# Reworking a nanobody against a staphylococcal pathogenicity island protein, swap by swap

The target is a pathogenicity island protein from *Staphylococcus aureus*, possibly just one domain of it. The binder is a nanobody of 121 residues, numbered here straight along the chain.

Target sequence: MRKQVIITKTVVGWYNIKDTQHNLMLNIPPKVFEHYFPDVSKDVQVACLEMDLSKITEIKIRKR

Starting nanobody: QVQLVESGGGSVQAGGSLRLSCAASGYTSGNQIFAWFRQAPGKGDERVAVIIVGFGVTNYADSVKGRFTISQDNAKNTVYLQMNSLKPEDTALYYCASANLQEFEEDIDNWGQGTQVTVSS

The two are predicted to dock like this:
Amino acid sequence: MRKQVIITKTVVGWYNIKDTQHNLMLNIPPKVFEHYFPDVSKDVQVACLEMDLSKITEIKIRKR
Amino acid sequence: QVQLVESGGGSVQAGGSLRLSCAASGYTSGNQIFAWFRQAPGKGDERVAVIIVGFGVTNYADSVKGRFTISQDNAKNTVYLQMNSLKPEDTALYYCASANLQEFEEDIDNWGQGTQVTVSS
């Protein structure tokens, strides 16, 4: 499902994905963000975008 | 360190329903992904359902879409798997796991011990 989100980038290069209607935020390291959302410019500082957050559910969860 | 404890398993006849719970204890601010896995006899692990905590974004294995629902109780640090229209092939050890978004390449995970689900025809 695509969601309207606000993307911001911290001074150390991590990404925040915000859903301001529900006061929710994910703070994501650049390797993770760039892996799942390669079409978003690495130069982005602030953007309002539609994103398919279900791509994050593909993160590997390894058995110990 | 997060500890995960599953409950709600048992035996049911085909067509029945069960609700599994995964209670998370311990402190974690970074564990935003929870998943249910199952291991059937003679088969490898299958990731059944995934949820991004808070955002409510979910994903399901094709084998369970429309029958299983993952959910979360924000107040209780508990993740659920509602299993409807159960089939004998759903028989498996079900276990939950959590993942930390900040550790993508290492996927450092916390695992429960599992709860057995047995579906008879």

Structures and binding effects alike were computed with a prediction model; nothing here was measured.

In the starting pose, CDR2 covered a largely nonpolar patch. F55 reached the target's D19, L24, M25, L26 and L53, while I52 and N59 met T57. From CDR1, I33 sat on the target's I59. CDR3 ran between the target's helix around V32 and its strand K60–K63, with F104 on V32 and I59. D109 and the framework residue W111 each used their side chain to hydrogen-bond the backbone of R62. Each variant below is compared with the parent, meaning the best design so far.

## 1. F104L

This swap was in CDR3. The parent's F104 lay against the target's V32 and I59, and leucine is also nonpolar but smaller and not aromatic.

Computed binding stayed about level, so the parent kept F104. L104 had no steady contact of its own, though the backbone of G112 picked up a hydrogen bond to R64. Perhaps the aromatic ring was contributing little here.

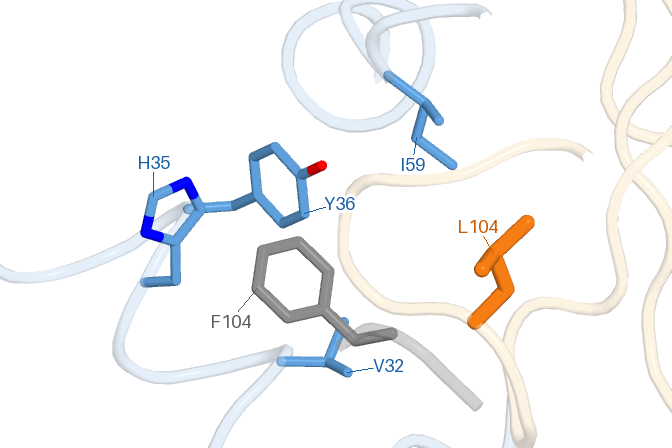
F104L beside the target's V32, H35, Y36 and I59, with the old side chain in gray, the new one in orange and the target in blue. Here and below, any dashes link polar atoms that lie close in one sampled model; the text goes by what most predictions agree on, which may be fewer bonds.

## 2. I33D/T58V

I33, in CDR1, rested on the target's I59. T58, in CDR2, only grazed S54 and T57. The variant put an acid at the first position and a nonpolar side chain at the second.

Computed binding went down, and the parent was kept. The model did not place either new side chain confidently, so there are no contacts to read. A likely contributor is the negative charge of D33 next to nonpolar I59, but the two swaps were not separated.

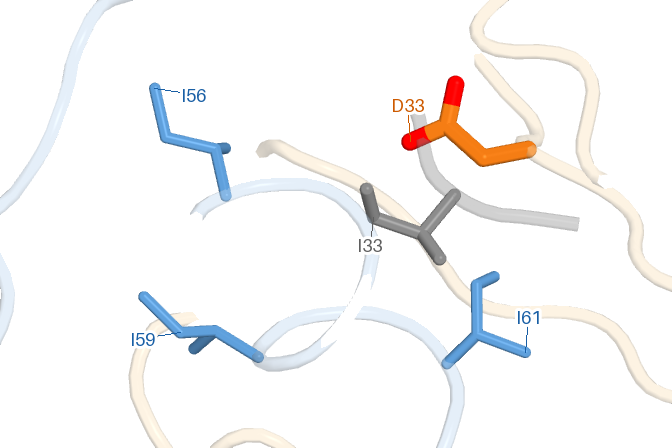
I33D in CDR1, with the target's I56, I59 and I61.

## 3. I33N/F104W

Here I33, on the target's I59, became a polar amide, and F104, on V32 and I59, became the larger aromatic tryptophan.

Again computed binding went down, leaving the parent unchanged. Neither new residue had a dependable position. Asparagine's polarity may suit the spot beside I59 poorly, though tryptophan's bulk could equally be involved.

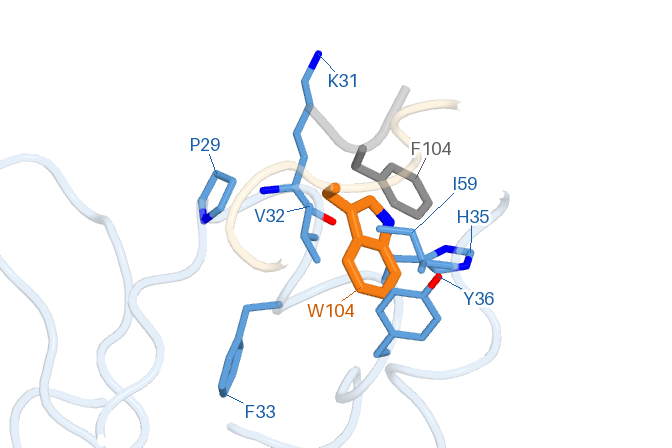
F104W laid onto the earlier design's pose, near the target's P29, K31, V32, F33, H35, Y36 and I59.

## 4. L101Q/Q102L/F104L

All three swaps were in CDR3. L101 touched the target's I56. Q102 touched W14, and its side chain hydrogen-bonded the backbone of N27. F104 sat on V32 and I59. The first two swaps in effect traded a nonpolar and a polar neighbor.

There was no clear change in computed binding, and the parent stood. Q101 now met W14, L102 met I28 and I56, and L104 met K31, V32 and H35. V57 and I108 gained contacts with K3 and I61, but D109 and W111 lost their hydrogen bonds to the backbone of R62. Gains and losses may simply have offset each other.

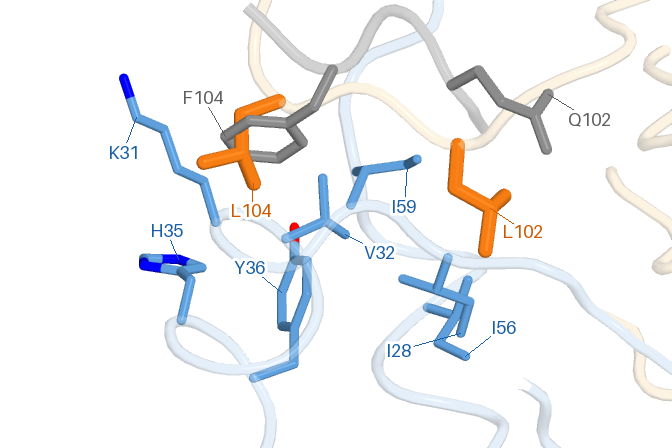
F104L and Q102L, with the target's I28, K31, V32, H35, I56 and I59.

## 5. F55L/F104L

F55 was the CDR2 residue buried among the target's D19, L24, M25, L26 and L53. It became leucine together with F104, which touched V32 and I59.

Computed binding hardly moved, so neither swap was carried forward. L55 still held M25, L26 and L53 and added I17, while L104 sat on K31, V32 and H35. Side-chain hydrogen bonds from Q102 to the backbone of N27 and from D109 to that of R62 disappeared. Leucine probably coped at 55 because it is nonpolar too.

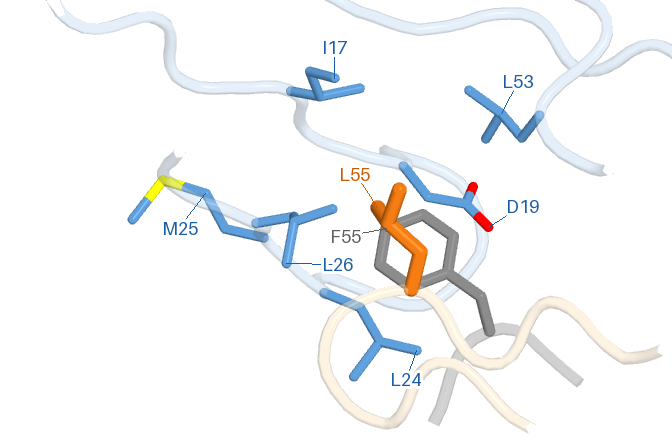
F55L in CDR2, among the target's I17, D19, L24, M25, L26 and L53.

## 6. F104L/E106V

F104 again started on the target's V32 and I59. Two positions along CDR3, E106 made only marginal contact with R62. The variant replaced that acid with a small nonpolar residue.

Computed binding went up by a large margin, and this variant became the new parent. The backbones of L104 and V106 now hydrogen-bonded the target strand, L104 to K60 and V106 to K60 and R62. The L104 side chain reached V32, H35 and Y36, while E105 met K60 and formed a salt bridge with R62. F104L alone had made no clear difference, so E106V, or the pairing, seems to matter. Losing the charged side chain at 106 may have let the loop settle along the strand.

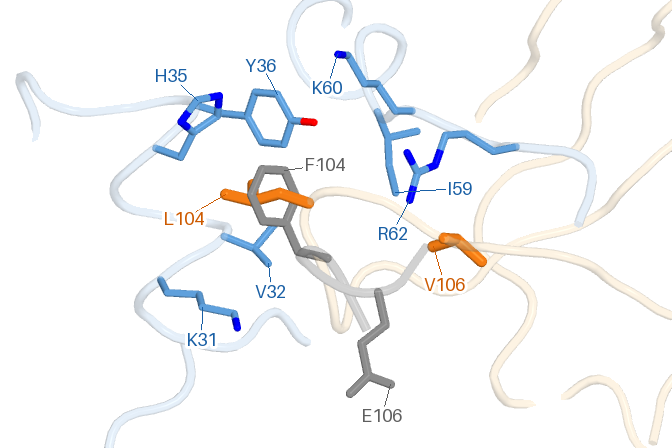
F104L and E106V, with the target's K31, V32, H35, Y36, I59, K60 and R62.

## 7. G30S/L101V/E103D

G30, in CDR1, had no steady contact. In CDR3, L101 touched the target's L26, I28 and I56, and E103 formed a salt bridge with K31. The swaps added a small hydroxyl, trimmed a nonpolar side chain and shortened an acid.

Computed binding went up, and all three swaps were carried forward. S30 still touched nothing steadily. V101 met I28, V32, I56 and I59, and D103 kept the salt bridge while also lying against K31. I33 and V106 both gained I61, though F55, A99 and Q102 each lost a contact. Keeping the negative charge opposite K31 fits the result, but the credit cannot be divided among the three.

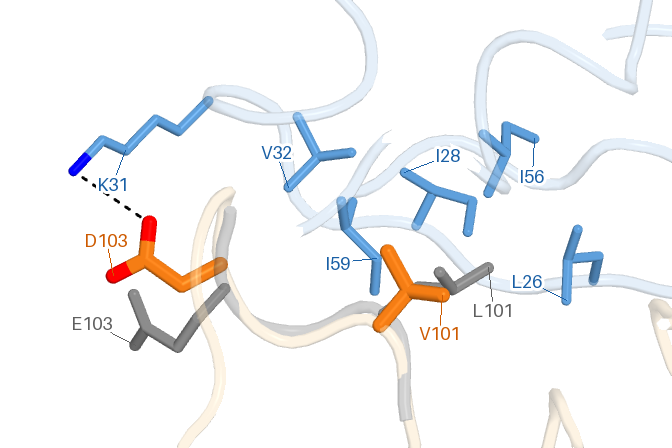
L101V and E103D, with the target's L26, I28, K31, V32, I56 and I59.

## 8. L104N

In the new parent, L104 touched the target's K31, V32, H35 and Y36, and its backbone paired with K60. Asparagine is of similar size but polar.

Computed binding went down sharply, and L104 stayed. The model had no settled position for N104. This was a single swap, so the drop belongs to it; a polar amide probably fits poorly where a nonpolar side chain had met V32 and Y36.

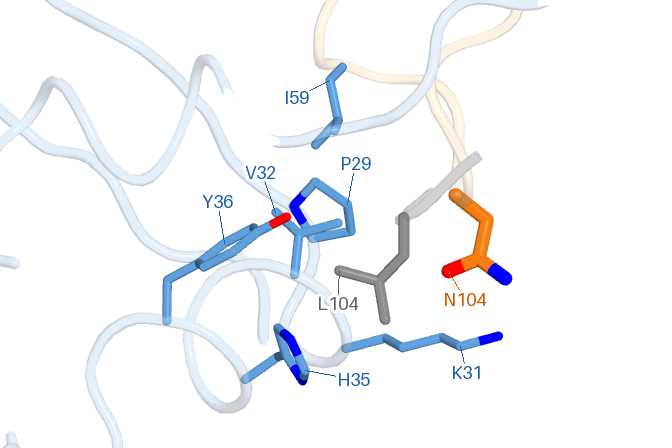
L104N laid onto the earlier design's pose, with the target's P29, K31, V32, H35, Y36 and I59.

## 9. G54L

G54, in CDR2, sits next to F55 and only brushed the target's L24. Leucine offered a larger nonpolar surface there.

Despite that, computed binding fell a long way, and glycine was kept. L54 did settle on L24, and F55 regained D19, but I33 lost I61 and L104 lost K31. The added bulk may have disturbed the fit elsewhere, although these contacts do not fully account for so large a drop.

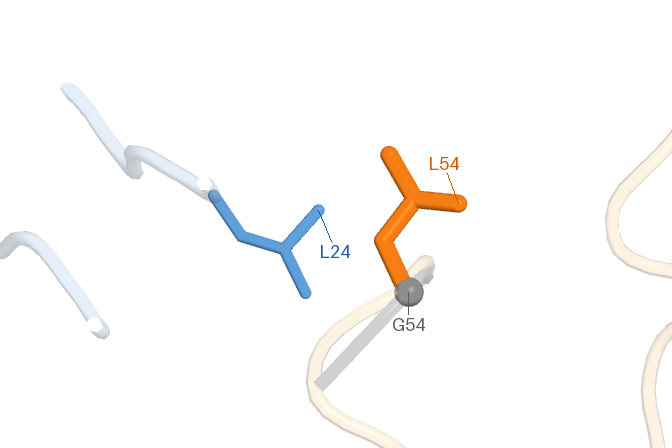
G54L in CDR2, facing the target's L24.

## 10. D103A/V106G

D103 held the target's K31 through a salt bridge. V106 lay on I61, and its backbone paired with K60 and R62. The swaps removed a charge and a nonpolar side chain.

The result was a large drop in computed binding, with the parent unchanged. Neither replacement was placed with confidence. Losing the charge opposite K31 and the nonpolar cover on I61 could each have hurt, and nothing here tells them apart.

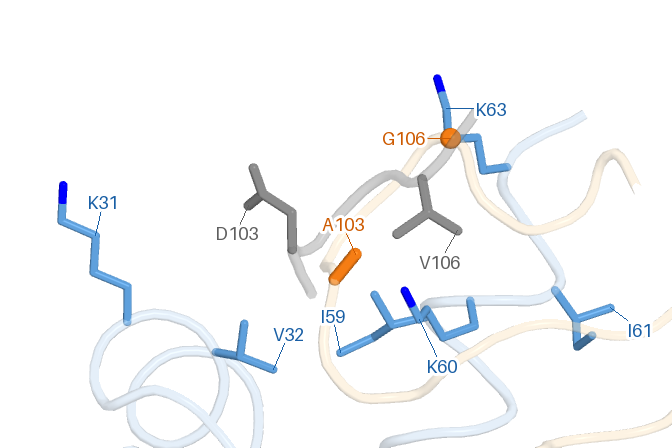
V106G and D103A, with the target's K31, V32, I59, K60, I61 and K63.

## 11. G54T/D103K/E105D

G54 barely met the target's L24, D103 was bound to K31 by a salt bridge, and E105 lay against K60. The variant gave position 54 a side chain, reversed the charge at 103 and shortened the acid at 105.

Computed binding went down heavily, so none of the three was kept. No new side chain had a reliable position. Lysine at 103 would put like charges near each other at K31, a plausible penalty, but the other two swaps may share the blame.

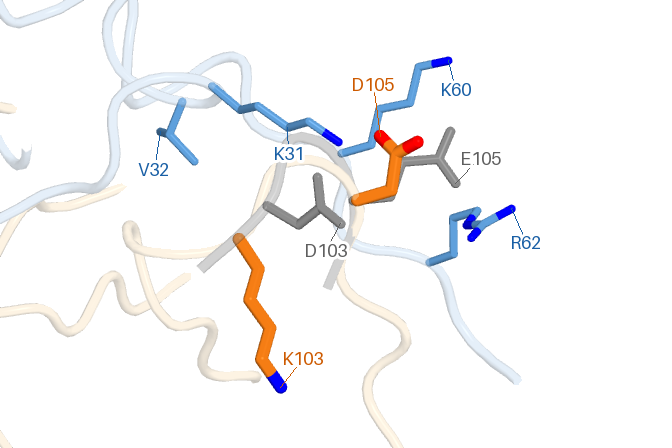
E105D and D103K, with the target's K31, V32, K60 and R62.

## 12. Q32Y/V101I/L104I

Q32, in CDR1, touched the target's L26 and hydrogen-bonded the backbone of N27 through its side chain. V101 met I28, V32, I56 and I59. L104 lay on K31, V32, H35 and Y36, with its backbone paired to K60.

Computed binding went down, though less severely than in the preceding variant, and the parent stayed. Y32 had no steady contact, I101 gave up I59, and I104 kept only H35. F55 gained K3, I17 and K18. The change of side-chain shape at 104 may have cost contact, but the three effects remain tangled.

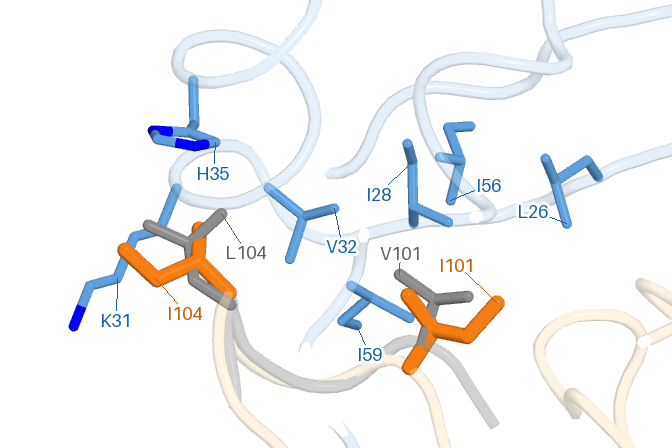
L104I and V101I, with the target's L26, I28, K31, V32, H35, I56 and I59.

## 13. L104P/I108S

Both CDR3 residues paired with the target through their backbones: L104 with K60, I108 with R62 and R64. L104 also covered K31, V32, H35 and Y36, and I108 covered I61.

Computed binding dropped far below the parent's, which was retained. P104 now only skimmed I59 and K60, S108 only skimmed R64, and both sets of backbone hydrogen bonds were gone. Serine's small, polar side chain is a poor substitute for isoleucine on I61, but proline could account for as much of the loss.

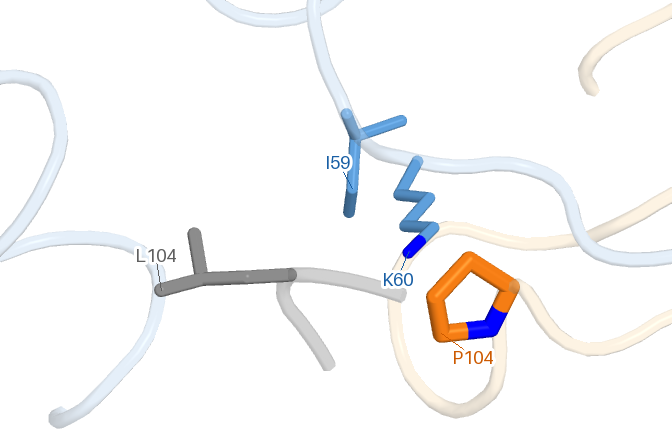
L104P near the target's I59 and K60, with the old binder laid onto the new pose.

## 14. E105P

E105, between two strand-pairing residues of CDR3, lay against the target's K60. Proline is uncharged and rigid.

Computed binding went down by a large amount, and E105 remained. The whole binder shifted: P105 moved onto H35, R47 met E58 and I59, and V50 met I59. Q32 lost both L26 and its hydrogen bond to N27, and I33 lost I61. Removing the negative charge near K60 may have contributed, as may proline's rigidity.

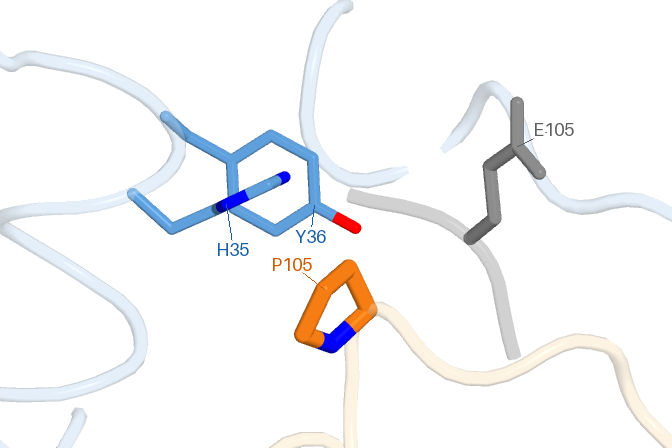
E105P near the target's H35 and Y36, with the old binder laid onto the new pose.

## 15. N59R/I108L/D109Y

N59, in CDR2, touched and hydrogen-bonded the target's T57. I108 covered I61 and paired through its backbone with R62 and R64. D109 was only marginally in touch with R64.

Computed binding again went down sharply, and the parent was unchanged. R59 gained a salt bridge with E58 but lost the hydrogen bond to T57. L108 lay on I61 and R62 without the backbone pairing, and Y109 found no steady partner. Replacing D109 also removed a negative charge near R64, one possible factor among three.

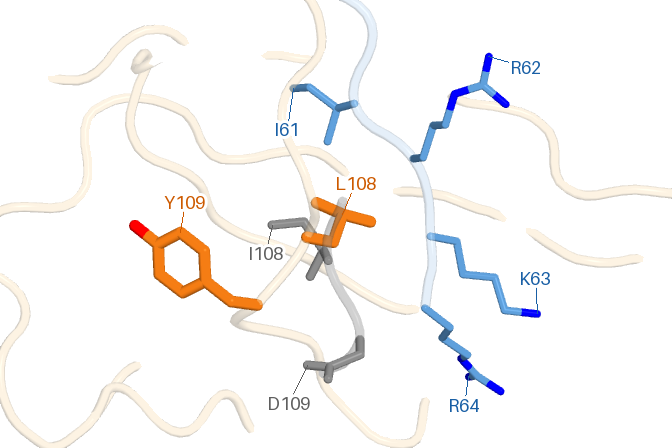
I108L and D109Y, with the target's I61, R62, K63 and R64.

## 16. I33F/F55Y

I33 covered the target's I59 and I61, and F55 sat among L24, M25, L26 and L53. One swap brought in an aromatic ring, and the other added a hydroxyl to an existing one.

This variant also had far lower computed binding, and both original residues stayed. F33 kept I59 and I61, but Y55 held only M25 and L53. The polar hydroxyl may be unwelcome in that nonpolar patch, though I33F was not tested apart from it.

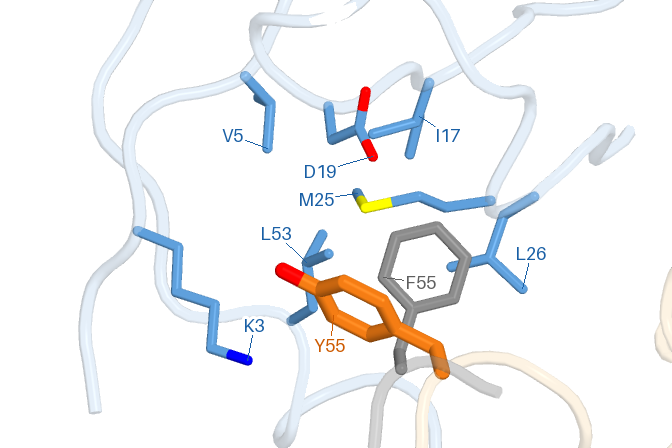
F55Y, with the target's K3, V5, I17, D19, M25, L26 and L53.

## 17. V50N/E105W/V106Q

V50, in CDR2, touched the target's T57. E105 lay on K60. V106 covered I61 and paired through its backbone with K60 and R62. The swaps made two nonpolar positions polar and turned an acid into a large aromatic.

Computed binding went down steeply, with nothing carried forward. None of the new residues was placed confidently. Glutamine's polarity over I61 and the lost charge near K60 are both reasonable suspects, but the variant does not separate them.

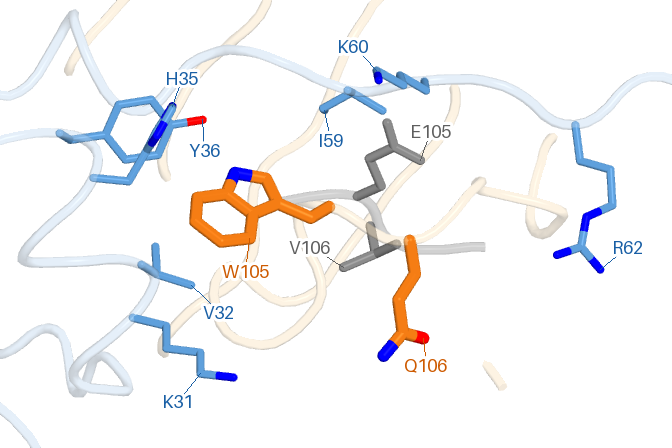
E105W and V106Q, with the target's K31, V32, H35, Y36, I59, K60 and R62.

## 18. I108V

I108 covered the target's I61 while its backbone paired with R62 and R64. Valine is nonpolar as well, but slightly smaller.

Computed binding went up, and V108 joined the parent. It kept the contact with I61 and both backbone pairings, while neighboring D109 gained a salt bridge with R64. The smaller side chain may have let D109 approach its oppositely charged partner.

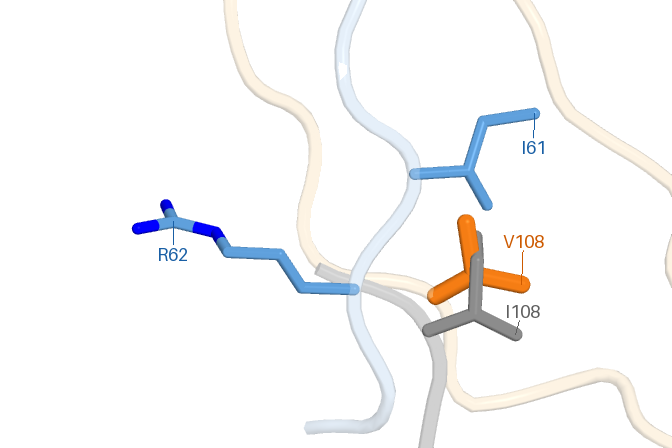
I108V, with the target's I61 and R62.

## The final design

The best design was this last variant, carrying G30S, L101V, E103D, F104L, E106V and I108V. Its computed binding was far above that of the starting nanobody.

Final nanobody: QVQLVESGGGSVQAGGSLRLSCAASGYTSSNQIFAWFRQAPGKGDERVAVIIVGFGVTNYADSVKGRFTISQDNAKNTVYLQMNSLKPEDTALYYCASANVQDLEVDVDNWGQGTQVTVSS

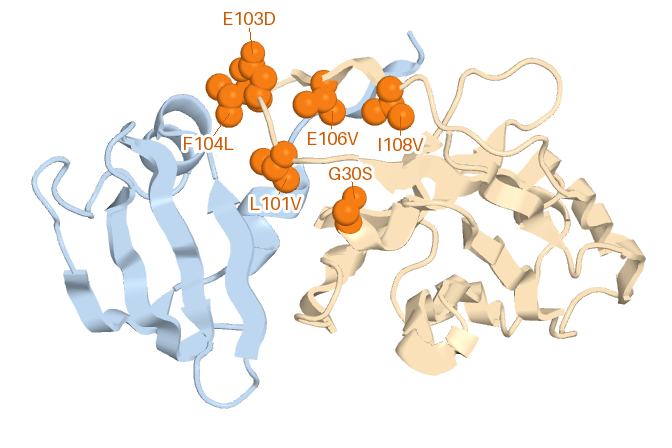
The whole final complex, with the target in pale blue, the binder in pale orange and the side chains that differ from the start as orange spheres.

## What this target wants from a binder

The predictions favor a CDR3 that runs along the target's K60–R64 stretch, pairing through the backbones of 104, 106 and 108. Nonpolar side chains suit those positions. At 104, leucine was clearly preferred to asparagine, while phenylalanine and leucine were about equal in the starting design. At 106, valine was in every improved design, and glycine and glutamine appeared only in variants that fell, always with other swaps. At 108, valine beat isoleucine in a direct comparison.

Between them, acids suit the target's basic residues: D103 faces K31, E105 faces K60 and R62, and D109 faces R64. Proline at 105 was harmful by itself. The evidence against lysine or alanine at 103 is weaker, since both came with other swaps.

In CDR2, F55 needs to stay nonpolar: leucine was tolerated, while tyrosine came with a large drop alongside I33F. G54 is best left as glycine, since leucine there hurt even while touching the target. In CDR1, I33 is the safest choice over I59 and I61, although every alternative was tried in company. Q32 and N59 offer useful polar contacts to N27 and T57, but their own contributions were never isolated.

The main things to avoid are polar side chains over the nonpolar patches, lost negative charge beside the basic residues, and extra bulk at G54. A new contact is no guarantee of better predicted binding.